The site examined on this Agaricales thioesterase domain-containing protein posed a problem of mixed chemistry. Its strands presented aliphatic and aromatic side chains among polar ones, with charged residues nearby, so a binder had to cover nonpolar surface without leaving buried polar groups unpaired.

Target sequence: MATSTNAPPHALQHKGRPHFDTSQVAGNAPEEIKRVLGDPRTFFASFLKPGERPLNGFGKDIMERMTVTELSILQKAEEPEKMEGRAVLEVDVSEDMVNGGGNIHGGCSAFLIDMASSFALTALNLYETGRKHPSVSQSLNVVYHSPAAIGERIRLVNTTLTVGKRTESVRTESTPSFFNPLRIRFSLGSDQIWNVTHHRLVASGVHIKMMPSKPKANL

Starting minibinder: SERETEQLYLRTGKQLIKMFPELTDEERRAALRFLREYAKKSKSVKRELDKLADFIERELKKQ

Predicted starting complex, target first:
């Protein structure tokens, strides 16, 4: 029974880093998922196609300093058939994150929430479907509560609250097999930034994410 | 503050209503679950969240 709750129901279609030390990531997510998501430095690179160059994306330096401290797949108490993704990340506040007063910039807080919440959703996607899916924020609502100064440590806590799933039909005439891969197109999530140094809530957010719409012209 | 945090749920709920025509019925049920859960937890926006949830519930019953 315990082993079945730790194994994903579908084989993963993405390899993580085979030598990544998963013991440094807390939580009950399967080790295969921890190998995919446990190192933020490779997170964006894991979406690159062969031949694509990595970009210096917005906030890349900040993400590379972060650590993933927990990845979990949790049952909902009132709906035990439904699962939630949870991801916890930490980082020290650095000069490239602050406003003129030396405290984390509100825009940086929003970026961190938007980026870190993708870890929780991707963990759930990998668990439920075996795949990573790109998603975009349709809405990110943030409230700022208290500051975090340079040198203080912050913790980002991200949980998928509710997801909408969709089955796709894929048909190919060159293959006798036929399957309908499940995907998560829609999610709502809750996000918090905590000042670990002072044990205060820095920011909270609620987001809506959607998989980008694409017509399927080539089947 | 707690009241400001509860406004996050209401703002998100209003956005879900604007998105309603683009959501599938499964996604509409997910939005309904969100609204009801946060209405139960709310002190200041419960009635507003329940009104949004009632709208979704009525629309789902038309089918």
């Amino acid at each position: 029974m315990a082993t079945s709750t730790n194994a994903p129901p579908h084989a993963l279609q993405h390899k993580g880093r085979p030598h990544f030390d998963t013991s440094q990531v807390a939580g009950n997510a399967p080790e295969e998922i921890k190998r995919v998501l446990g190192d933020p430095r490779t997170f964006f690179a894991s979406f690159l196609k062969p031949g694509e160059r990595p970009l210096n994306g917005f906030g890349k330096d900040i993400m590379e300093r972060m650590t993933v401290t927990e990845l979990s797949i949790l049952q909902k108490a009132e709906e035990p058939e439904k699962m939630e993704g949870r991801a916890v990340l930490e980082v020290d506040v650095s000069e490239d994150m602050v406003n003129g007063g030396g405290n984390i910039h509100g825009g940086c807080s929003a970026f961190l929430i938007d980026m870190a919440s993708s870890f929780a959703l991707t963990a759930l996607n990998l668990y439920e479907t075996g795949r990573k899916h790109p998603s975009v924020s349709q809405s990110l609502n943030v409230v700022y509560h208290s500051p975090a100064a340079i040198g203080e440590r912050i913790r980002l806590v991200n949980t998928t609250l509710t997801v909408g799933k969709r089955t796709e039909s894929v048909r190919t005439e060159s293959t006798p097999s036929f399957f309908n891969p499940l995907r998560i197109r829609f999610s709502l999530g809750s996000d918090q930034i905590w000042n670990v140094t002072h044990h205060r809530l820095v920011a909270s957010g609620v987001h809506i994410k959607m998989m980008p719409s694409k017509p399927k012209a080539n089947l | 503050s707690e009241r400001e945090t509860e406004q996050l749920y209401l703002r998100t709920g209003k956005q879900l209503i604007k998105m309603f025509p683009e959501l599938t019925d499964e996604e509409r049920r997910a939005a309904l679950r969100f609204l009801r859960e946060y209405a139960k937890k709310s002190k200041s926006v419960k009635r507003e969240l329940d009104k949004l949830a009632d709208f979704i519930e009525r629309e789902l019953k038309k089918q």

All structures were computed, and every effect on binding was judged from a model's assessment of the interface, not measured. Each mutant was made from the current lead, initially the starting design. Residues numbered up to 63 below are the binder's, and higher numbers are the target's.

Leu8Met altered a helix 1 residue that lay against target Asn141, Val142, Val143, Ser204, Gly205 and Val206. The mutation pushed predicted binding upward, and the mutant became the current lead. Met8 covered the same residues, while binder Arg11 gained a hydrogen bond to Asn141. The flexible, unbranched methionine may have fitted this strand surface more closely.

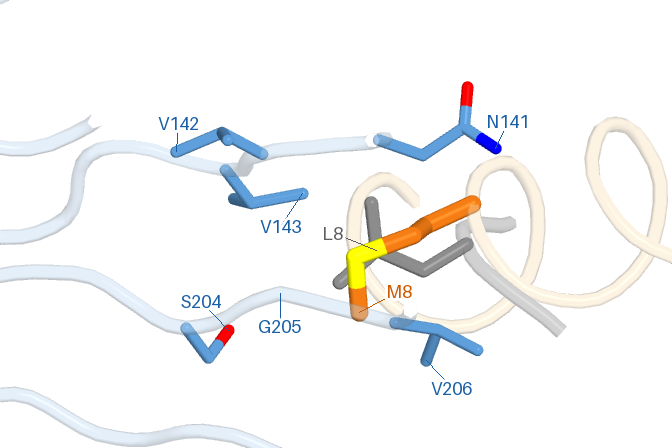
Leu8Met is shown with the old side chain in gray, the new one in orange, and target residues, including Asn141, Val143 and Val206, in blue. These views use one predicted model apiece and draw its polar contacts as dashes; only those that persist from model to model count as bonds in the text.

Glu4Arg, Glu26Leu and Phe34Tyr were introduced together. Glu4 had rested on target Val143, Glu26 had grazed Lys165, and Phe34 had covered Leu161, Leu188 and Val206. Binding was expected to be weaker than the current lead's, and the mutant was dropped. Arg4 added a hydrogen bond to the Tyr144 backbone and Leu26 remained peripheral, but Tyr34 exchanged Val206 for Thr162. A hydroxyl may have suited that nonpolar patch poorly, although its effect was not isolated.

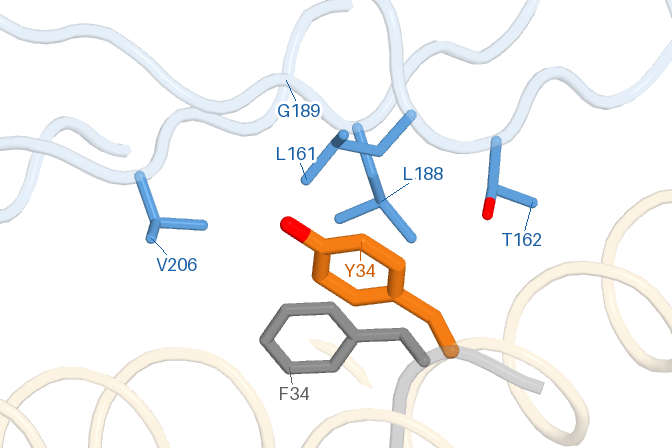
Phe34Tyr is shown with target Leu161, Thr162, Leu188 and Val206.

Arg33Asp reversed a charge on helix 2, where the arginine had hydrogen-bonded to target Thr162 while lying near the similarly charged Lys82. The prediction was essentially no effect on binding, so the current lead stood. Asp33 formed a salt bridge with Lys82 but approached Glu79, apparently trading one repulsion for another.

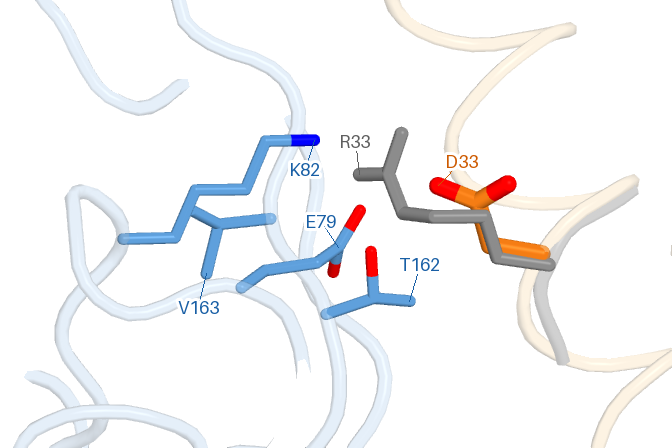
Arg33Asp is shown with target Glu79, Lys82 and Thr162.

The next mutant combined Arg11Gln, Thr24Gln and Glu27Gln. Arg11 had hydrogen-bonded to target Asn141, loop residue Thr24 had brushed Arg166 and Arg185, and Glu27 had paired with Arg185 while contacting Gly164 and Phe186. This mutant was predicted to bind far less tightly than the current lead and was discarded. Gln11 scarcely reached Asn141, and Gln24 only skimmed Arg183 and Ile184. Gln27 kept Phe186 and bonded to the Ile184 backbone, but the salt bridge disappeared, as did binder Glu22's backbone hydrogen bond to Arg185. Releasing Arg185 plausibly contributed to the decline.

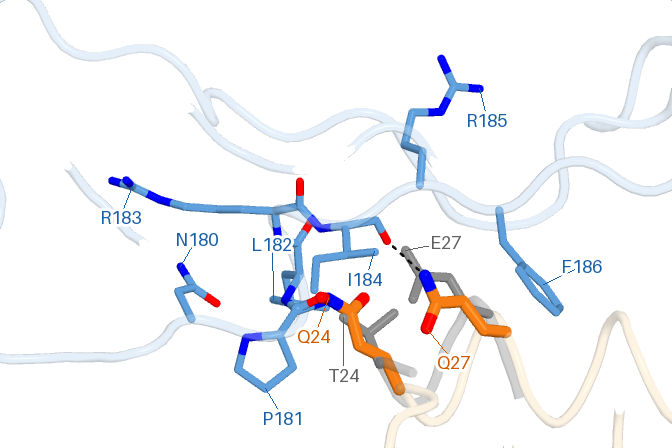
Glu27Gln and Thr24Gln are shown with target Arg183, Ile184, Arg185 and Phe186.

Glu26Asp, Ala30Val and Tyr38Lys all fell on helix 2. Glu26 had made marginal contact with target Lys165, Ala30 had sat on Thr162 and Phe186, and Tyr38 had leaned on Leu161. In modelled binding the mutant outperformed the current lead, and all three mutations were carried forward. Asp26 reached Val163, Val30 added Leu161 and Val163 to the alanine's contacts, and Lys38 hydrogen-bonded to Ser190. Valine probably filled space that alanine had left empty, but the gain belonged to the set.

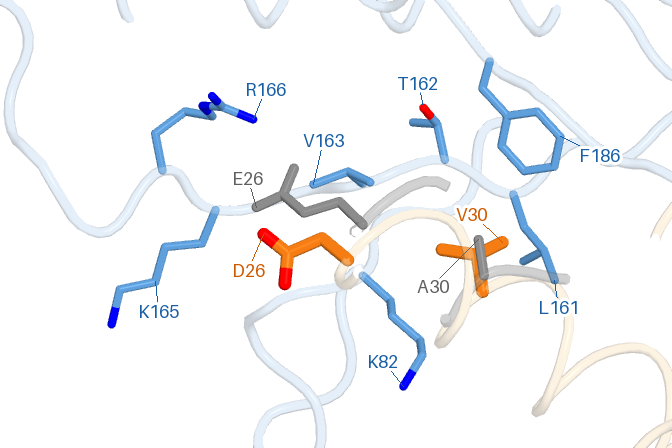
Ala30Val and Glu26Asp are shown with target Leu161, Thr162, Val163 and Phe186.

Gln15Phe, Leu23Phe and Glu27Asp followed. Gln15 had hydrogen-bonded to target Ser139 and Asn141, Leu23 had touched Phe186, and Glu27 had bridged to Arg185 while lying against Val163 and Phe186. Together they drove predicted binding sharply downward and were rejected. Phe15 met Ser139 and Ile208 without hydrogen bonds, Phe23 stayed on Phe186, and the shorter Asp27 lost the salt bridge. Binder Leu16 and Met19 also lost packing, suggesting that both polar pairing and nonpolar fit had suffered.

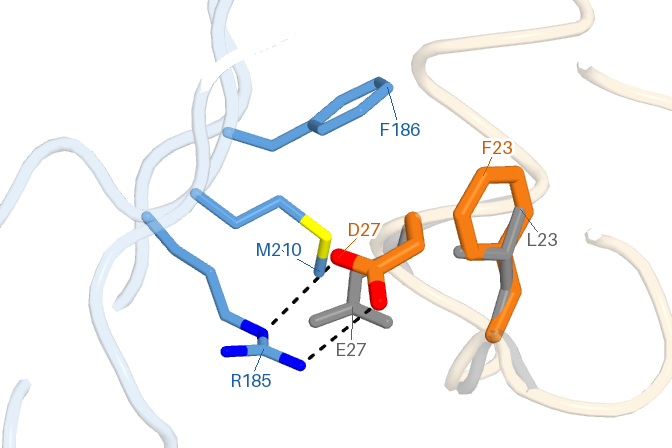
Glu27Asp and Leu23Phe are shown with target Arg185, Phe186 and Met210, with the old binder superimposed on the new pose.

Thr5Ile replaced a helix 1 residue in light contact with target Val143, His145 and Ser204. Expected binding was on par with the current lead's, which was retained. Ile5 settled against His145, while binder Met19 lost contact with Phe186, and these changes may have offset each other.

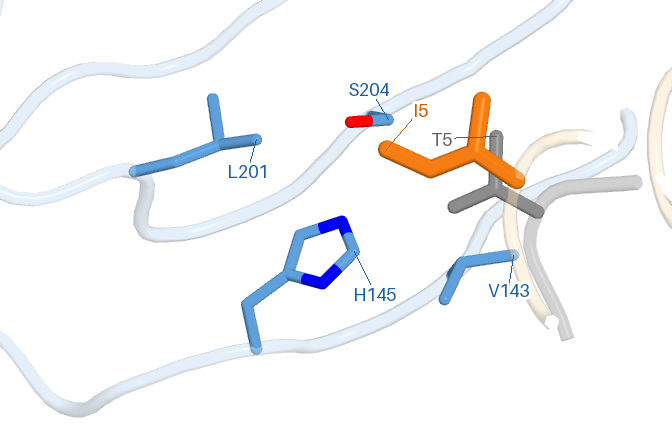
Thr5Ile is shown with target Val143, His145 and Ser204.

Met8Arg was tested with Asp26Asn and Arg29Glu. Met8 had spanned the target strands bearing Val143 and Val206, Asp26 had contacted Val163, and Arg29 had just reached Lys82. The mutant was predicted to bind much less tightly than the current lead and was set aside. The binder adopted a different pose, with Arg8 grazing Leu161 and Ser190, Asn26 grazing Met210, and Glu29 lacking a stable partner. The cost of burying a charge in methionine's place was a likely, though unisolated, cause.

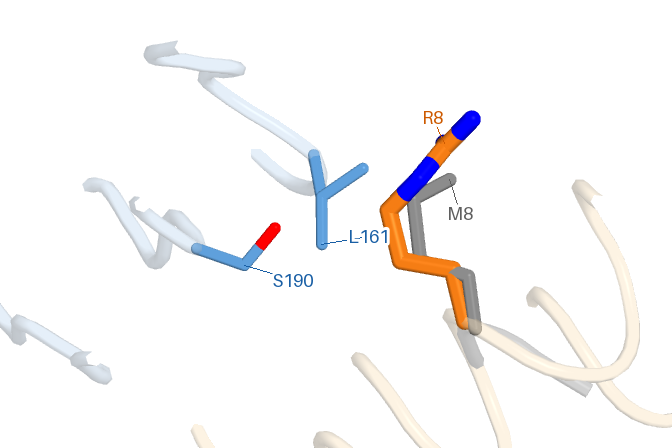
Met8Arg is shown with target Leu161 and Ser190, with the old binder superimposed on the new pose.

Thr5Ser, Arg11Tyr and Leu16Met changed helix 1. Thr5 had lain loosely near target His145 and Arg11 near Asn141, whereas Leu16 had nestled among Phe186, Leu188 and Ile208. Computed binding fell far short of the current lead's, and none was kept. Ser5 hydrogen-bonded to His145 and Tyr11 rested on Asn141, but Met16 retained only Leu188. The new contacts apparently could not make up for the packing of branched leucine.

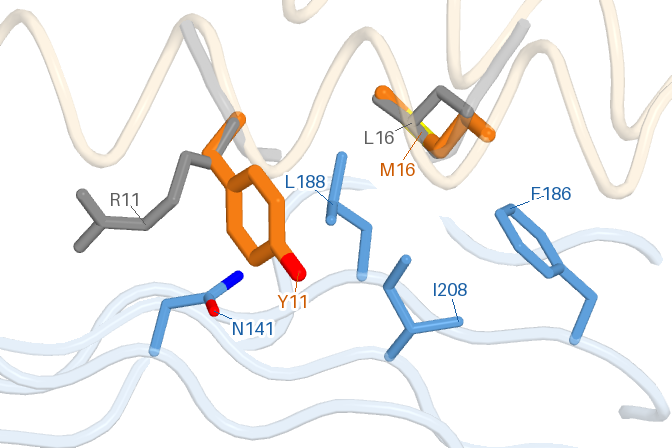
Leu16Met and Arg11Tyr are shown with target Asn141, Phe186, Leu188 and Ile208.

Met19Leu altered a residue late in helix 1 that contacted target Gln138, Phe186 and Ile208. It moved predicted binding in neither direction, leaving the current lead in place. Leu19 kept Gln138 and Ile208, which suggested that this position's contact with Phe186 was dispensable.

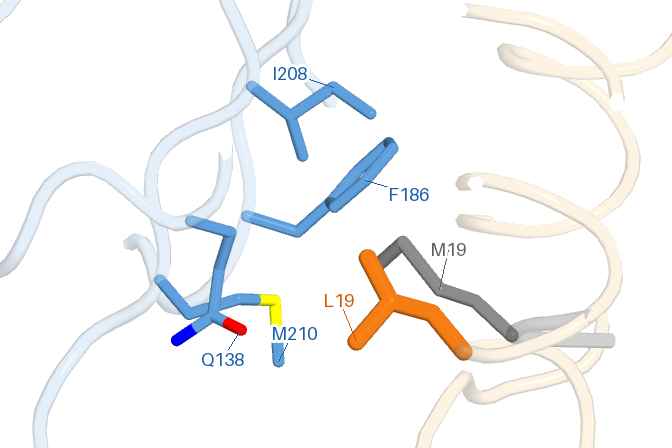
Met19Leu is shown with target Gln138, Phe186, Ile208 and Met210.

Phe34Met exchanged the helix 2 ring that lay on target Leu188 and Val206. The mutation pushed predicted binding steeply downward and was rejected. Met34 held only Leu188, and the binder also lost Met19's contact with Phe186 and Lys38's hydrogen bond to Ser190. Hydrophobicity alone seemed insufficient here, perhaps because a broad, rigid ring was needed to span the strands.

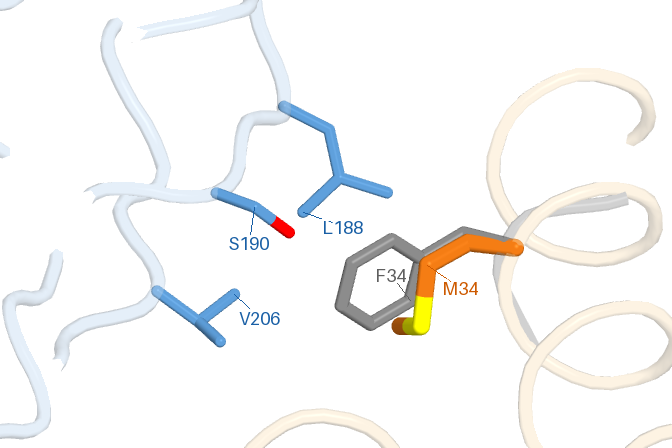
Phe34Met is shown with target Leu188, Ser190 and Val206.

Another mutant carried Tyr9Arg, Asp26Glu and Arg29His. Tyr9 had covered target Val206, Asp26 had met Val163, and Arg29 had brushed Lys82. Binding was expected to be far weaker than the current lead's, and the mutant was dropped. The binder could not be placed reliably, so no contacts explained the result. Because earlier leads had tolerated Glu26 and Arg29 was peripheral, a charge facing Val206 was the most plausible suspect.

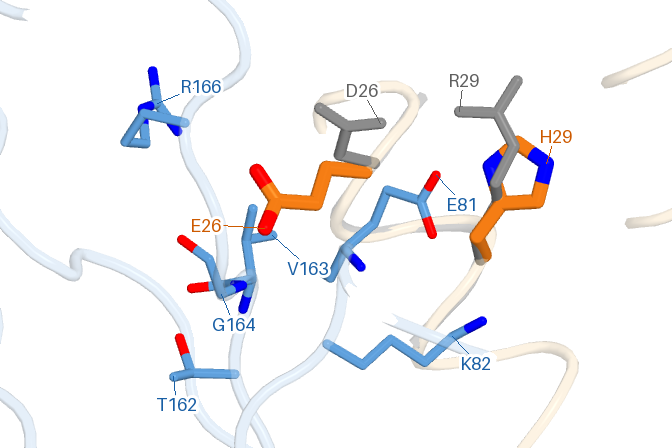
Asp26Glu and Arg29His are shown near target Lys82 and Val163, with the mutant superimposed on the earlier design's pose.

Arg33Asp was then examined in the current lead, where Arg33 paired with target Glu79, lay against Lys82 and approached the like charge of Lys76. The predicted call was no appreciable change in binding, and arginine stayed. Asp33 paired with Lys82 instead, so one salt bridge seemed to substitute for the other.

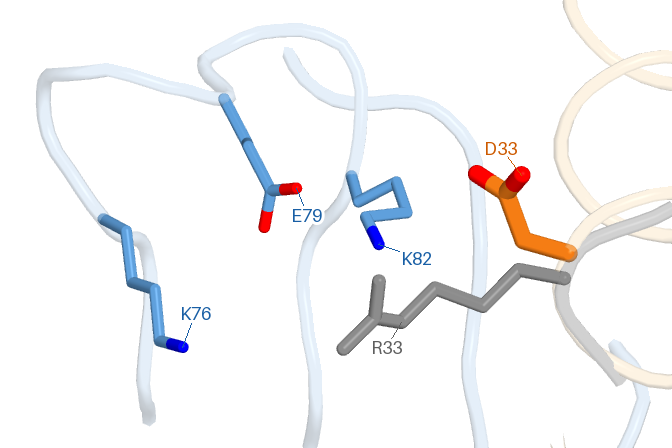
Arg33Asp is shown with target Lys76, Glu79 and Lys82.

Met19Gln placed an amide where methionine had touched target Gln138, Phe186 and Ile208. The mutant was predicted to bind less tightly than the current lead and was not kept. Gln19 made no persistent target contact, and binder Glu27 lost Val163. Since leucine had been tolerated, the position probably needed nonpolar character more than methionine's particular shape.

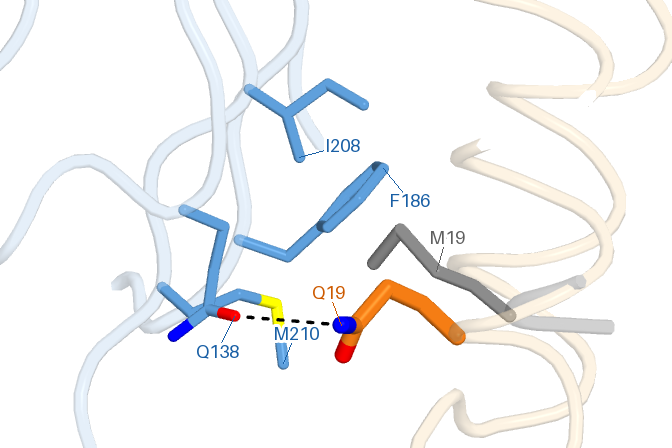
Met19Gln is shown with target Gln138, Phe186 and Ile208.

Arg11His changed a side chain that, in the current lead, only skimmed target Asn141. Modelled binding paralleled that of the lead, which was retained. His11 was just as loosely engaged, consistent with a position that contributed little in this background.

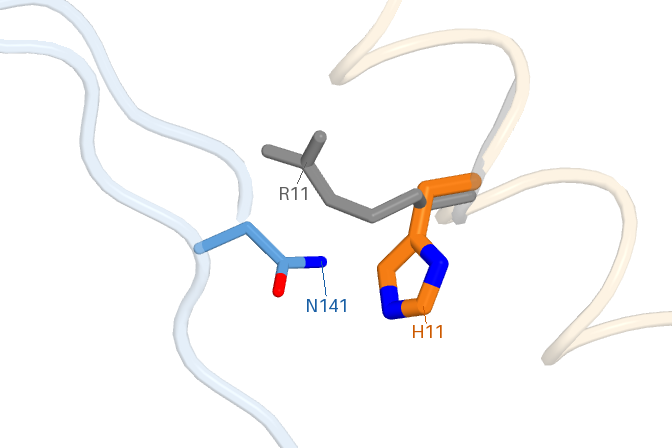
Arg11His is shown with target Asn141.

Tyr9Trp, Gln15Val and Phe34His were applied together. Tyr9 had contacted target Val206, Gln15 had hydrogen-bonded to Ser139 and Asn141, and Phe34 had covered Leu188 and Val206. The combination sent predicted binding far downward and was discarded. Trp9 found no steady partner, Val15 touched Ser139 and Ile208 without hydrogen bonding, and His34 kept only Leu188. Helix 2 also lost contacts with Leu161 and Val163. Reduced coverage of Val206 and loss of the glutamine's bonds may both have mattered.

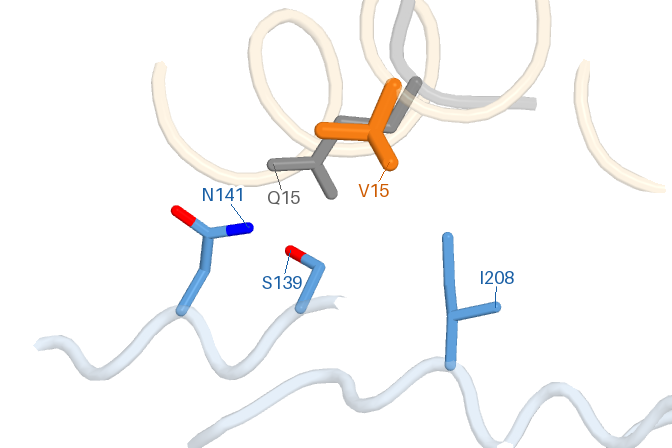
Gln15Val is shown with target Ser139, Asn141 and Ile208.

Thr5Ile and Met19Leu were next combined with Ser42Tyr. Thr5 had grazed target Val143, His145 and Ser204, Met19 had contacted Gln138, Phe186 and Ile208, and loop residue Ser42 had no stable target contact. Binding was expected to be stronger than the current lead's, and all three mutations were adopted. Ile5 lay on His145, and Leu19 on Gln138, Ile208 and Met210. Binder Tyr9 gained a hydrogen bond to Ser190 and Arg33 a salt bridge to Glu81, although Met8 lost Val142. The first two mutations had each been neutral alone and Tyr42 did not engage the target, so the contacts did not identify a cause. A subtle reseating of the binder was one possibility.

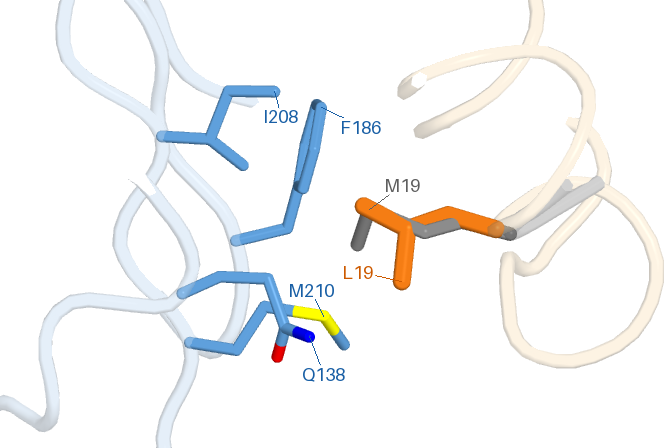
Met19Leu is shown with target Gln138, Phe186, Ile208 and Met210.

Arg33Asp was combined with Ser44Gly and Arg47Lys. Arg33 had bridged to target Glu79 and Glu81, while Ser44 in the loop and Arg47 in helix 3 had no lasting target contacts. The mutant was predicted to bind about as well as the current lead and did not replace it. Asp33 paired with Lys82 but lay near Glu81, Gly44 and Lys47 remained unengaged, and binder Phe34 lost the Leu161 contact it had in this lead. The mixed charges of this patch again appeared to accommodate either sign.

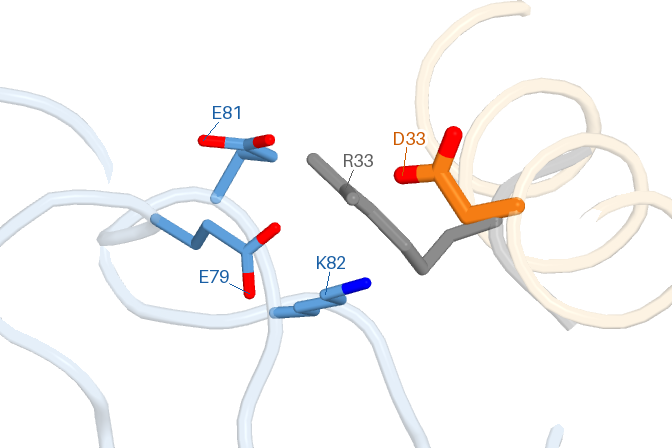
Arg33Asp is shown with target Glu79, Glu81 and Lys82.

The best design overall carried Thr5Ile, Leu8Met, Met19Leu, Glu26Asp, Ala30Val, Tyr38Lys and Ser42Tyr. Its interface was modelled with confidence, and its predicted binding was far better than that of the starting design.

Final sequence: SEREIEQMYLRTGKQLIKLFPELTDDERRVALRFLREKAKKYKSVKRELDKLADFIERELKKQ

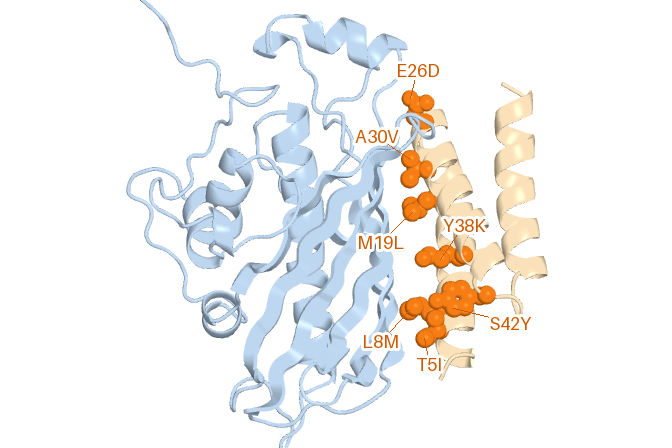
The final complex is shown with the target in pale blue, the binder in pale orange, and side chains that differ from the start as orange spheres.

The predictions favored a binder that laid a nonpolar face, formed by two helices, across target Leu161, Val163, Phe186, Leu188, Val206 and Ile208. Single mutations supported methionine over leucine at binder position 8, phenylalanine over methionine at 34, and methionine or leucine over glutamine at 19. Combined mutations gave less direct support for Tyr9, Leu16 and the set of Asp26, Val30 and Lys38, while Ile5 and Leu19 helped only in a set with Tyr42. Around this face, the favored designs kept Gln15 hydrogen-bonded to target Ser139 and Asn141, and kept Glu27, with the charge and reach to pair with Arg185. Position 33 accepted either charge, and position 11 accepted histidine. The predictions disfavored mutants that put arginine at 8 or 9, a polar residue at 19 or any tested substitute at 34, along with those that removed the polar pairings at 15 and 27.